Interviewer: The target is a DUF1540 domain-containing protein from unclassified Candidatus Omnitrophota: MDMKMPAVNQCNADQCAYNSDNQCHAIAITIGDENNPLCDTAFKYSTKGGVPELAGSVGACKVTSCKLNKSLECSSGGIEVKMHSNNPACNTFQTK

The starting design is a 94-residue minibinder: MLDLLEKRILKFARKVGSPELEEFVKEVFKQLKKEGRPYDESEYKIHDFNKIPDAKDDEGLKRFEITLWREKDGKLKLVAEVDSDGDVDIEEVN

This is the structural model for those sequences.
């Protein structure tokens, strides 16, 4: 039952409802759109959500091709999310 | 058993340090237990846990979502609203 909650240390998806000051303020996010390491929680919105005092954490990761993926959870100490071709993606992803 | 899943989600809520969020989680699981539906909590992961953007958030109505996910059939999305008295209404959205 060991659940890791690696922090989202930085996110430059500044149009995301949960992004403020290049920080993620969601409570828990999921990485993975199928096997692509995209942030599946992000959405563009003009009004902000999330909890401003909180650094976001990774709840689940669907990207089983990532070597840091352990039982659909991230085993890293933290991740960075960056825009890749208009899509926010985990920039900490490492292929096996 | 729902108790293990509740403990997992409470860890995220406690990281926030908000008693309101902890009460939200407890009320969600109280309602799920009252419904008597068996969830195999060993299969679910937290997909999302967020305070949802809302134009009316300052009037005592708040919206939070907990989305659970399992590999075999996907998401179970719960959206809850907390009124000014702290009462929680839960919608299950698939």
């Amino acid at each position: 039952m060991d659940m890791k909650m690696p922090a989202v240390n930085q996110c430059n998806a500044d149009q995301c409802a949960y992004n403020s000051d290049n920080q993620c303020h969601a409570i828990a996010i999921t990485i993975g759109d199928e096997n692509n390491p995209l942030c599946d929680t992000a959405f563009k919105y003009s009004t902000k959500g999330g909890v401003p005092e909180l650094a976001g954490s990774v709840g689940a990761c669907k990207v089983t091709s990532c070597k840091l993926n352990k039982s659909l959870e991230c085993s890293s100490g933290g991740i960075e999310v960056k825009m890749h071709s208009n899509n926010p993606a985990c920039n900490t992803f490492q292929t096996k | 058993m729902l108790d293990l899943l509740e403990k997992r989600i409470l860890k995220f809520a406690r990281k926030v340090g908000s008693p309101e969020l902890e009460e939200f989680v407890k009320e969600v699981f109280k309602q799920l237990k009252k419904e008597g539906r068996p969830y195999d909590e060993s299969e679910y992961k937290i997909h999302d846990f967020n305070k949802i953007p809302d134009a009316k958030d300052d009037e005592g109505l708040k919206r939070f979502e907990i989305t659970l996910w399992r590999e075999k059939d996907g998401k179970l999305k719960l959206v809850a609203e907390v009124d000014s008295d702290g009462d929680v209404d839960i919608e299950e959205v698939n």

Where do they meet?

Designer: Mostly at target loops. The binder's first strand runs along target residues I27 to T30 and G50, while its first helix rests on the target's M1, M3, M5 and I27. The structures and the effects of each sequence change are computed, not measured. Each step alters the binder and is compared with the reference, the best design so far.

Interviewer: In which direction do H47N and F49R push binding?

Designer: Sharply downward, in the prediction. No reliable complex emerges. In the reference's first strand, H47 hydrogen-bonds to the target's T30, D40 and K62, and F49 lies against target I27. A charge beside that nonpolar residue may be costly, but either replacement could be responsible.

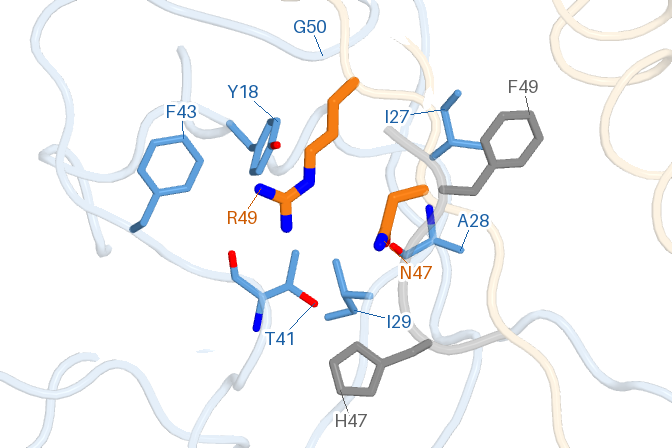
H47N and F49R on the reference pose near target I27, A28 and T41, with old side chains gray, new ones orange and target residues blue. The close-ups each come from a single predicted structure, whose polar contacts are dashed; the text goes by what most predictions agree on, which may be fewer bonds.

Interviewer: Suppose I introduce L21E, F49Y and N50H. What happens?

Designer: Predicted binding falls steeply, with no dependable placement. L21, in the second helix, and F49 both sit by target I27, while N50 hydrogen-bonds to its backbone. Added polarity may suit this patch poorly.

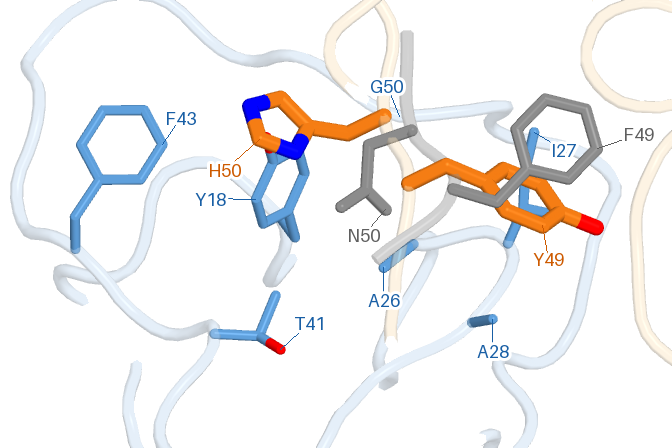
N50H and F49Y on the reference pose near target Y18, A26 and I27.

Interviewer: Does the binder bind better with V16A and K51Q?

Designer: Yes, the model says, and this becomes the reference. In the first helix, A16 trades valine's contacts with target I27 and V51 for L54. Q51 keeps the strand's backbone bond to target G50, and F49 gains target A28. The smaller alanine may let the binder settle closer, though the credit is shared.

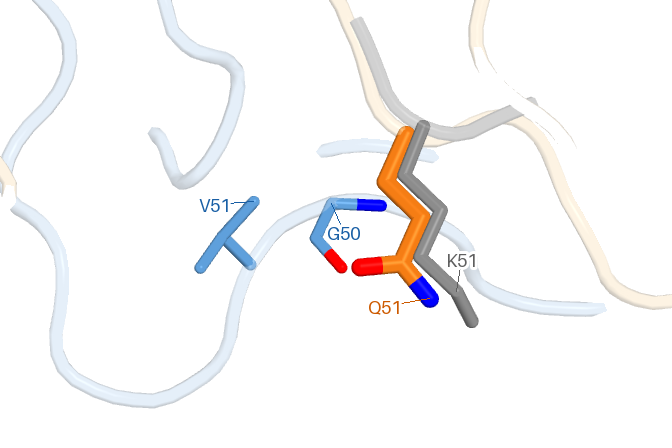
K51Q beside target G50 and V51.

Interviewer: Would A16L make the binder better?

Designer: Probably not; it looks worse. Leucine reaches target I27 as well as L54, but the binder's K11 leaves target M5 and K15 loses its hydrogen bond to target S57. Extra bulk may nudge the helix away.

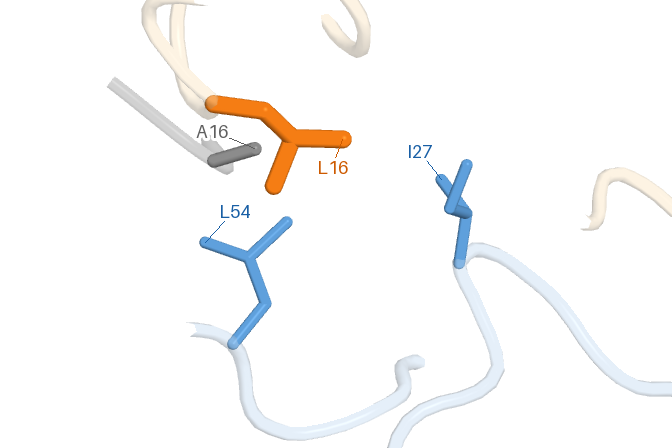
A16L beside target I27 and L54.

Interviewer: Should I expect D48S to leave binding intact, or change it?

Designer: Expect it roughly intact, so the reference stays. Serine gives up aspartate's hydrogen bond to target T41, and H47 loses its bond to target K62. Neither seems essential.

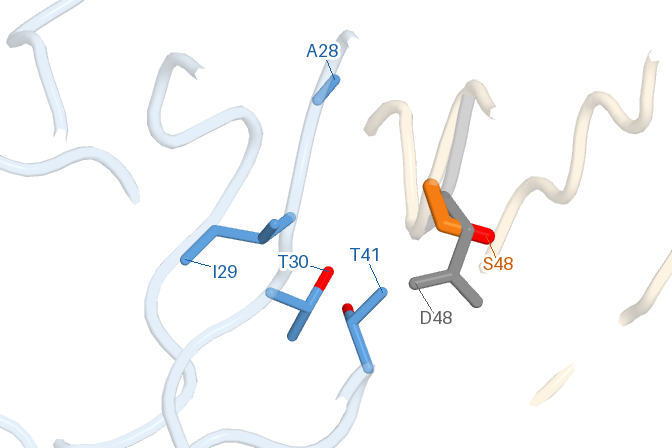
D48S near target A28, T30 and T41.

Interviewer: Up, down, or flat: binding after F12L?

Designer: Up, by prediction, making this the reference. Phenylalanine spreads from the first helix across target M3, M5, I27, A28, S57 and V58. Leucine keeps only M5 and I27, while the binder's I46 gains M5. With contacts lost overall, I infer that a smaller hydrophobic residue simply fits more comfortably.

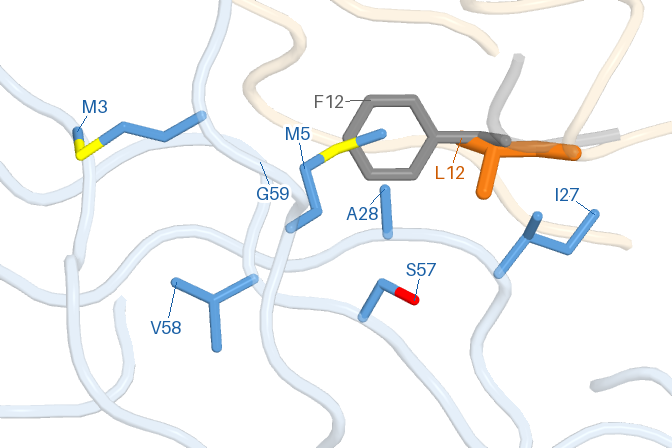
F12L among target M3, M5, I27 and A28.

Interviewer: Which way do R8F and I52L push binding?

Designer: Far downward, as modelled, and the binder finds no clear position. The reference's helical R8 bonds to the backbone of target M3 and forms a salt bridge with target E73; phenylalanine's side chain can do neither. Loop residue I52 only grazes target Y18 and G49, but its replacement may contribute.

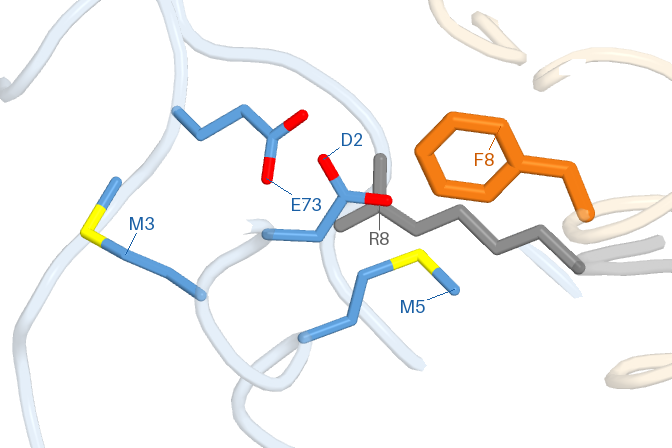
R8F on the reference pose near target M3, M5 and E73.

Interviewer: Say I introduce L12Q, Q51Y and E65M. What happens?

Designer: Predicted binding decreases greatly. Polar Q12 loses target M5 and hardly reaches I27, a plausible cause. Y51 keeps the backbone bond to target G50, while M65, in the second strand, loses a faint contact with target Y18.

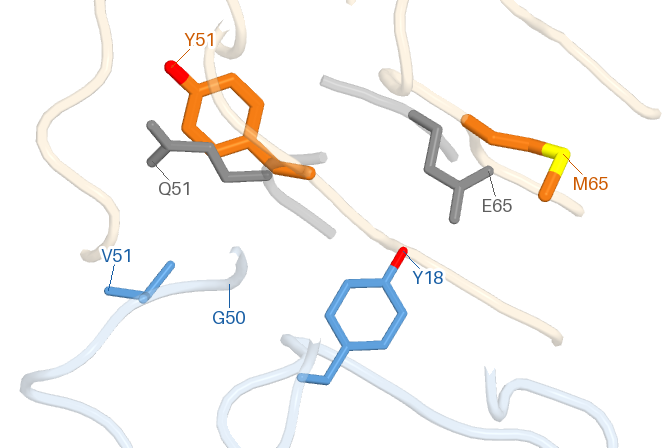
Q51Y and E65M near target Y18, G50 and V51.

Interviewer: Does it bind better with R8M, A16M and D48N?

Designer: No, much worse in the prediction, with no trustworthy arrangement. Methionine cannot make R8's salt bridge to target E73, and position 16 again grows beside target L54. N48 changes the residue that bonds to target T41. Their effects cannot be separated.

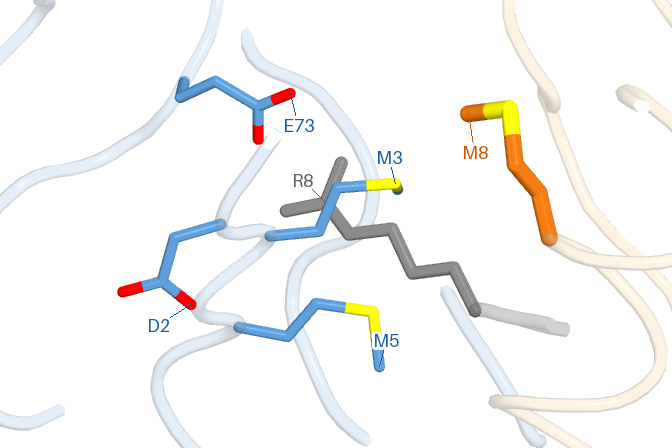
R8M near target D2, M3, M5 and E73.

Interviewer: Would H47T and D48H improve it?

Designer: Probably not; it looks unchanged, and the reference stays. T47 loses the bonds to target D40 and K62 but meets A60, while H48 hydrogen-bonds to both target T30 and T41. Gains and losses may cancel.

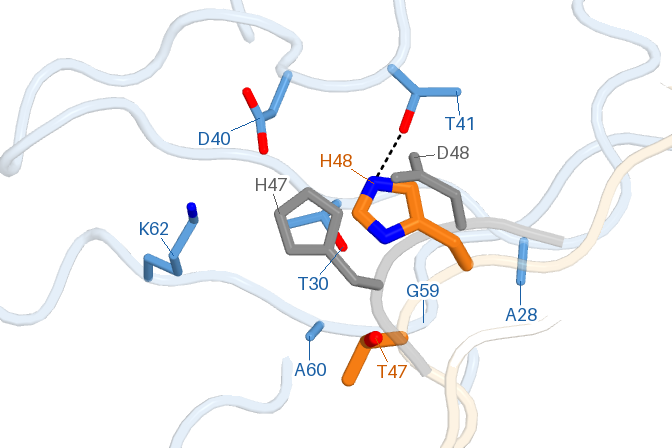
H47T and D48H near target T30, D40, T41 and K62.

Interviewer: Should I expect L12A, K15F and H47G to change binding?

Designer: Yes, a change for the worse is predicted. A12 only brushes target M5 and I27, and helical F15 finds no steady partner. G47 loses histidine's hydrogen bonds, although D48 picks up target T30. Alanine and glycine may leave too little to hold the surface.

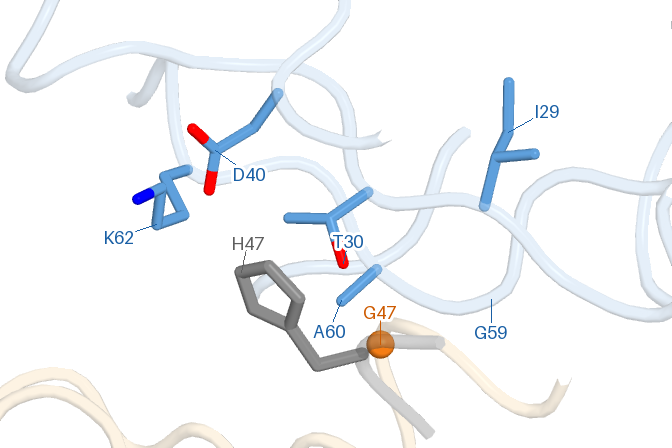
H47G near target T30, D40 and K62.

Interviewer: Up, down, or flat after Q51M, E65S and K75Q?

Designer: Down, the model says. M51 keeps target G50 and adds V51. S65 and third-strand Q75 lose marginal contacts with target Y18 and D40 respectively, and H47 packs less against D40. These small shifts don't clearly explain the decline.

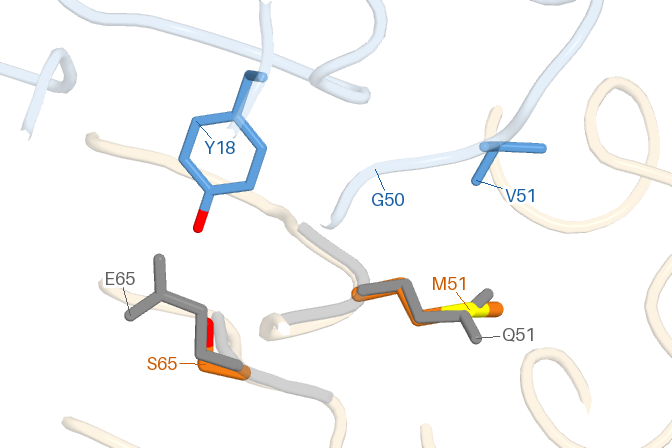
Q51M and E65S near target Y18, G50 and V51.

Interviewer: In which direction do L12M and W69Y push binding?

Designer: Downward, as computed. M12 retains target M5 and I27, but second-strand Y69 keeps only target L72, whereas tryptophan also covers K62. R8's salt bridge to target E73 disappears too. The smaller ring is a suspect, though not tested alone.

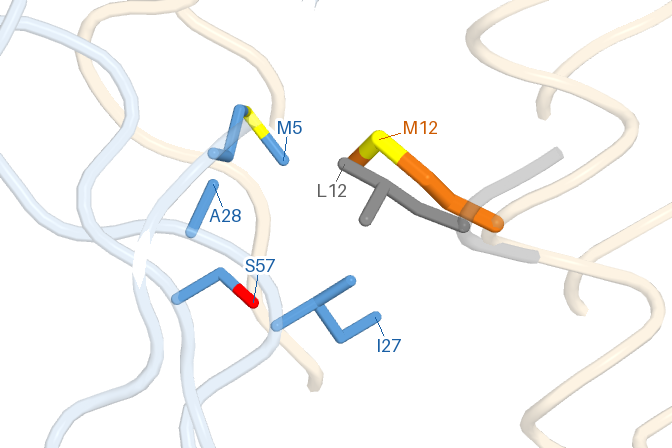
L12M beside target M5 and I27.

Interviewer: If I introduce L12I, H47K and K75N, what happens?

Designer: Predicted binding drops heavily, leaving no convincing complex. K47 would put a positive charge near target K62, and isoleucine's early branch may fit differently against target M5 and I27. N75 replaces a lysine that scarcely reaches target D40. The cause is uncertain.

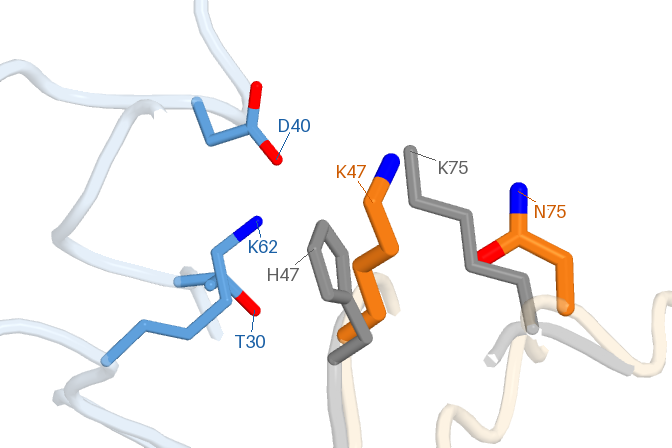
H47K and K75N on the reference pose near target T30, D40 and K62.

Interviewer: Does it bind better with W69M?

Designer: No, it is predicted to bind worse. Methionine holds neither target K62 nor L72, and H47 loses its bond to K62. This single replacement suggests that tryptophan's broad ring matters here.

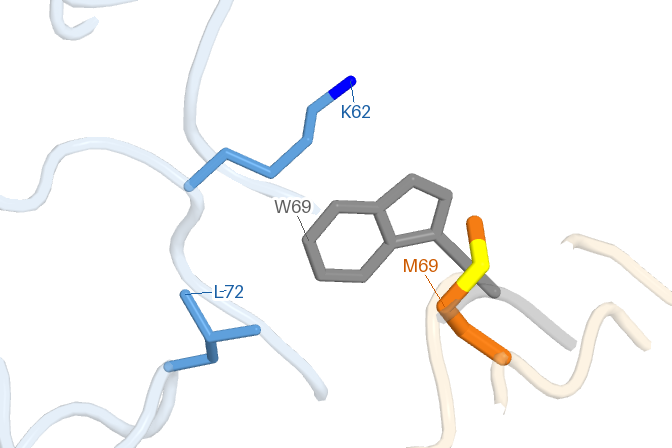
W69M near target K62 and L72.

Interviewer: Would D48S, F49I and N50V make it better?

Designer: Probably, yes, and this becomes the reference. S48 bonds to target T41, I49 keeps the backbone pairing with target I27 and A28, and V50 still lies against target Y18 and A26. Elsewhere, I46 gains a backbone bond to target A60, and K75 a salt bridge to target D40. D48S alone was neutral earlier, so I suspect isoleucine and valine, which favor strands and suit nonpolar neighbors.

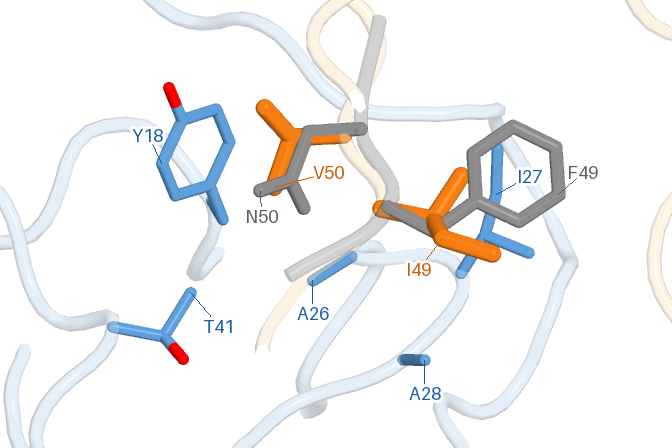
F49I and N50V beside target Y18, A26, I27 and A28.

Interviewer: Should I expect H47S and K75D to leave binding intact, or change it?

Designer: Change it, for the better by prediction, so both enter the reference. S47 keeps the backbone pairing with target T30 and adds a hydrogen bond to it, while giving up D40. D75 also leaves target D40 and lies faintly against K62, where a negative charge may help. Either could account for the gain.

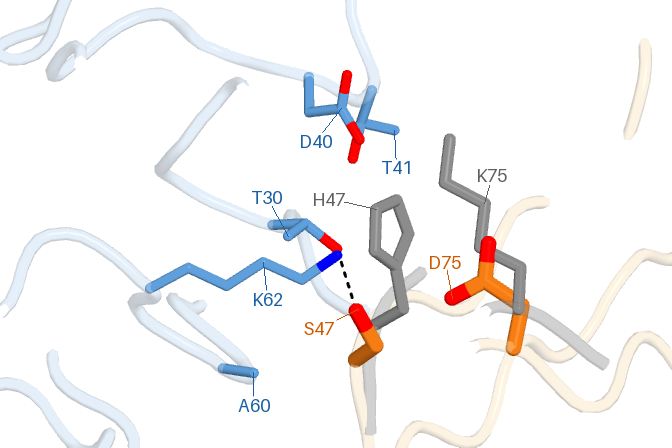
H47S and K75D near target T30, D40 and K62.

Interviewer: Up, down, or flat after S47T, I49W and P53Q?

Designer: Far down in the model, with no credible docking. Tryptophan may crowd the pairing at target I27 and A28. Glutamine replaces a loop proline nestled among target Y18, F43, Y45 and T47 to G49. Threonine at binder position 47 was tolerated earlier, so I suspect it least.

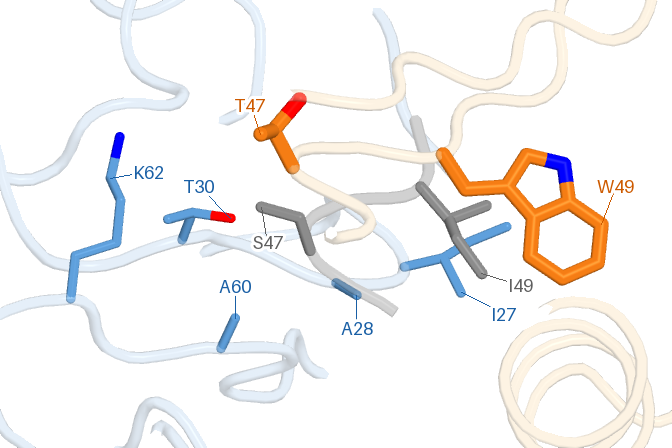
S47T and I49W on the reference pose near target I27, A28 and T30.

Interviewer: Which design comes out best?

Designer: The one carrying F12L, V16A, H47S, D48S, F49I, N50V, K51Q and K75D. It is predicted to bind far better than the start, with a confidently modelled interface.

Its sequence is: MLDLLEKRILKLARKAGSPELEEFVKEVFKQLKKEGRPYDESEYKISSIVQIPDAKDDEGLKRFEITLWREKDGDLKLVAEVDSDGDVDIEEVN

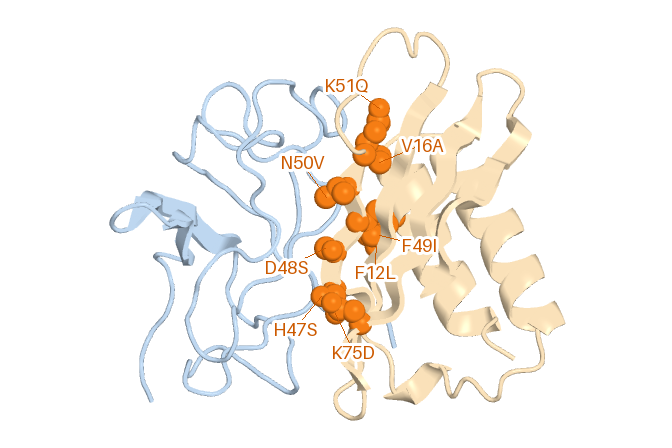
The final complex, with the target pale blue, the binder pale orange and changed side chains as orange spheres.

Interviewer: What does this target want from a binder?

Designer: The predictions favor a strand, binder positions 46 to 51, whose backbone pairs with the target's A60, T30, A28, I27 and G50. Small polar residues suit positions 47 and 48, and branched hydrophobic ones suit 49 and 50, though that evidence comes from combined replacements. The helix does best with leucine at 12, against target M5, and alanine at 16, near target I27 and L54. W69 is worth keeping against target K62 and L72, and probably R8 and P53 too, although neither was changed alone.

The predictions argue against bulk at 16 and a smaller residue at 69. Less certainly, they disfavor polar or tiny residues at 12, lysine at 47, and arginine, tyrosine or tryptophan at 49.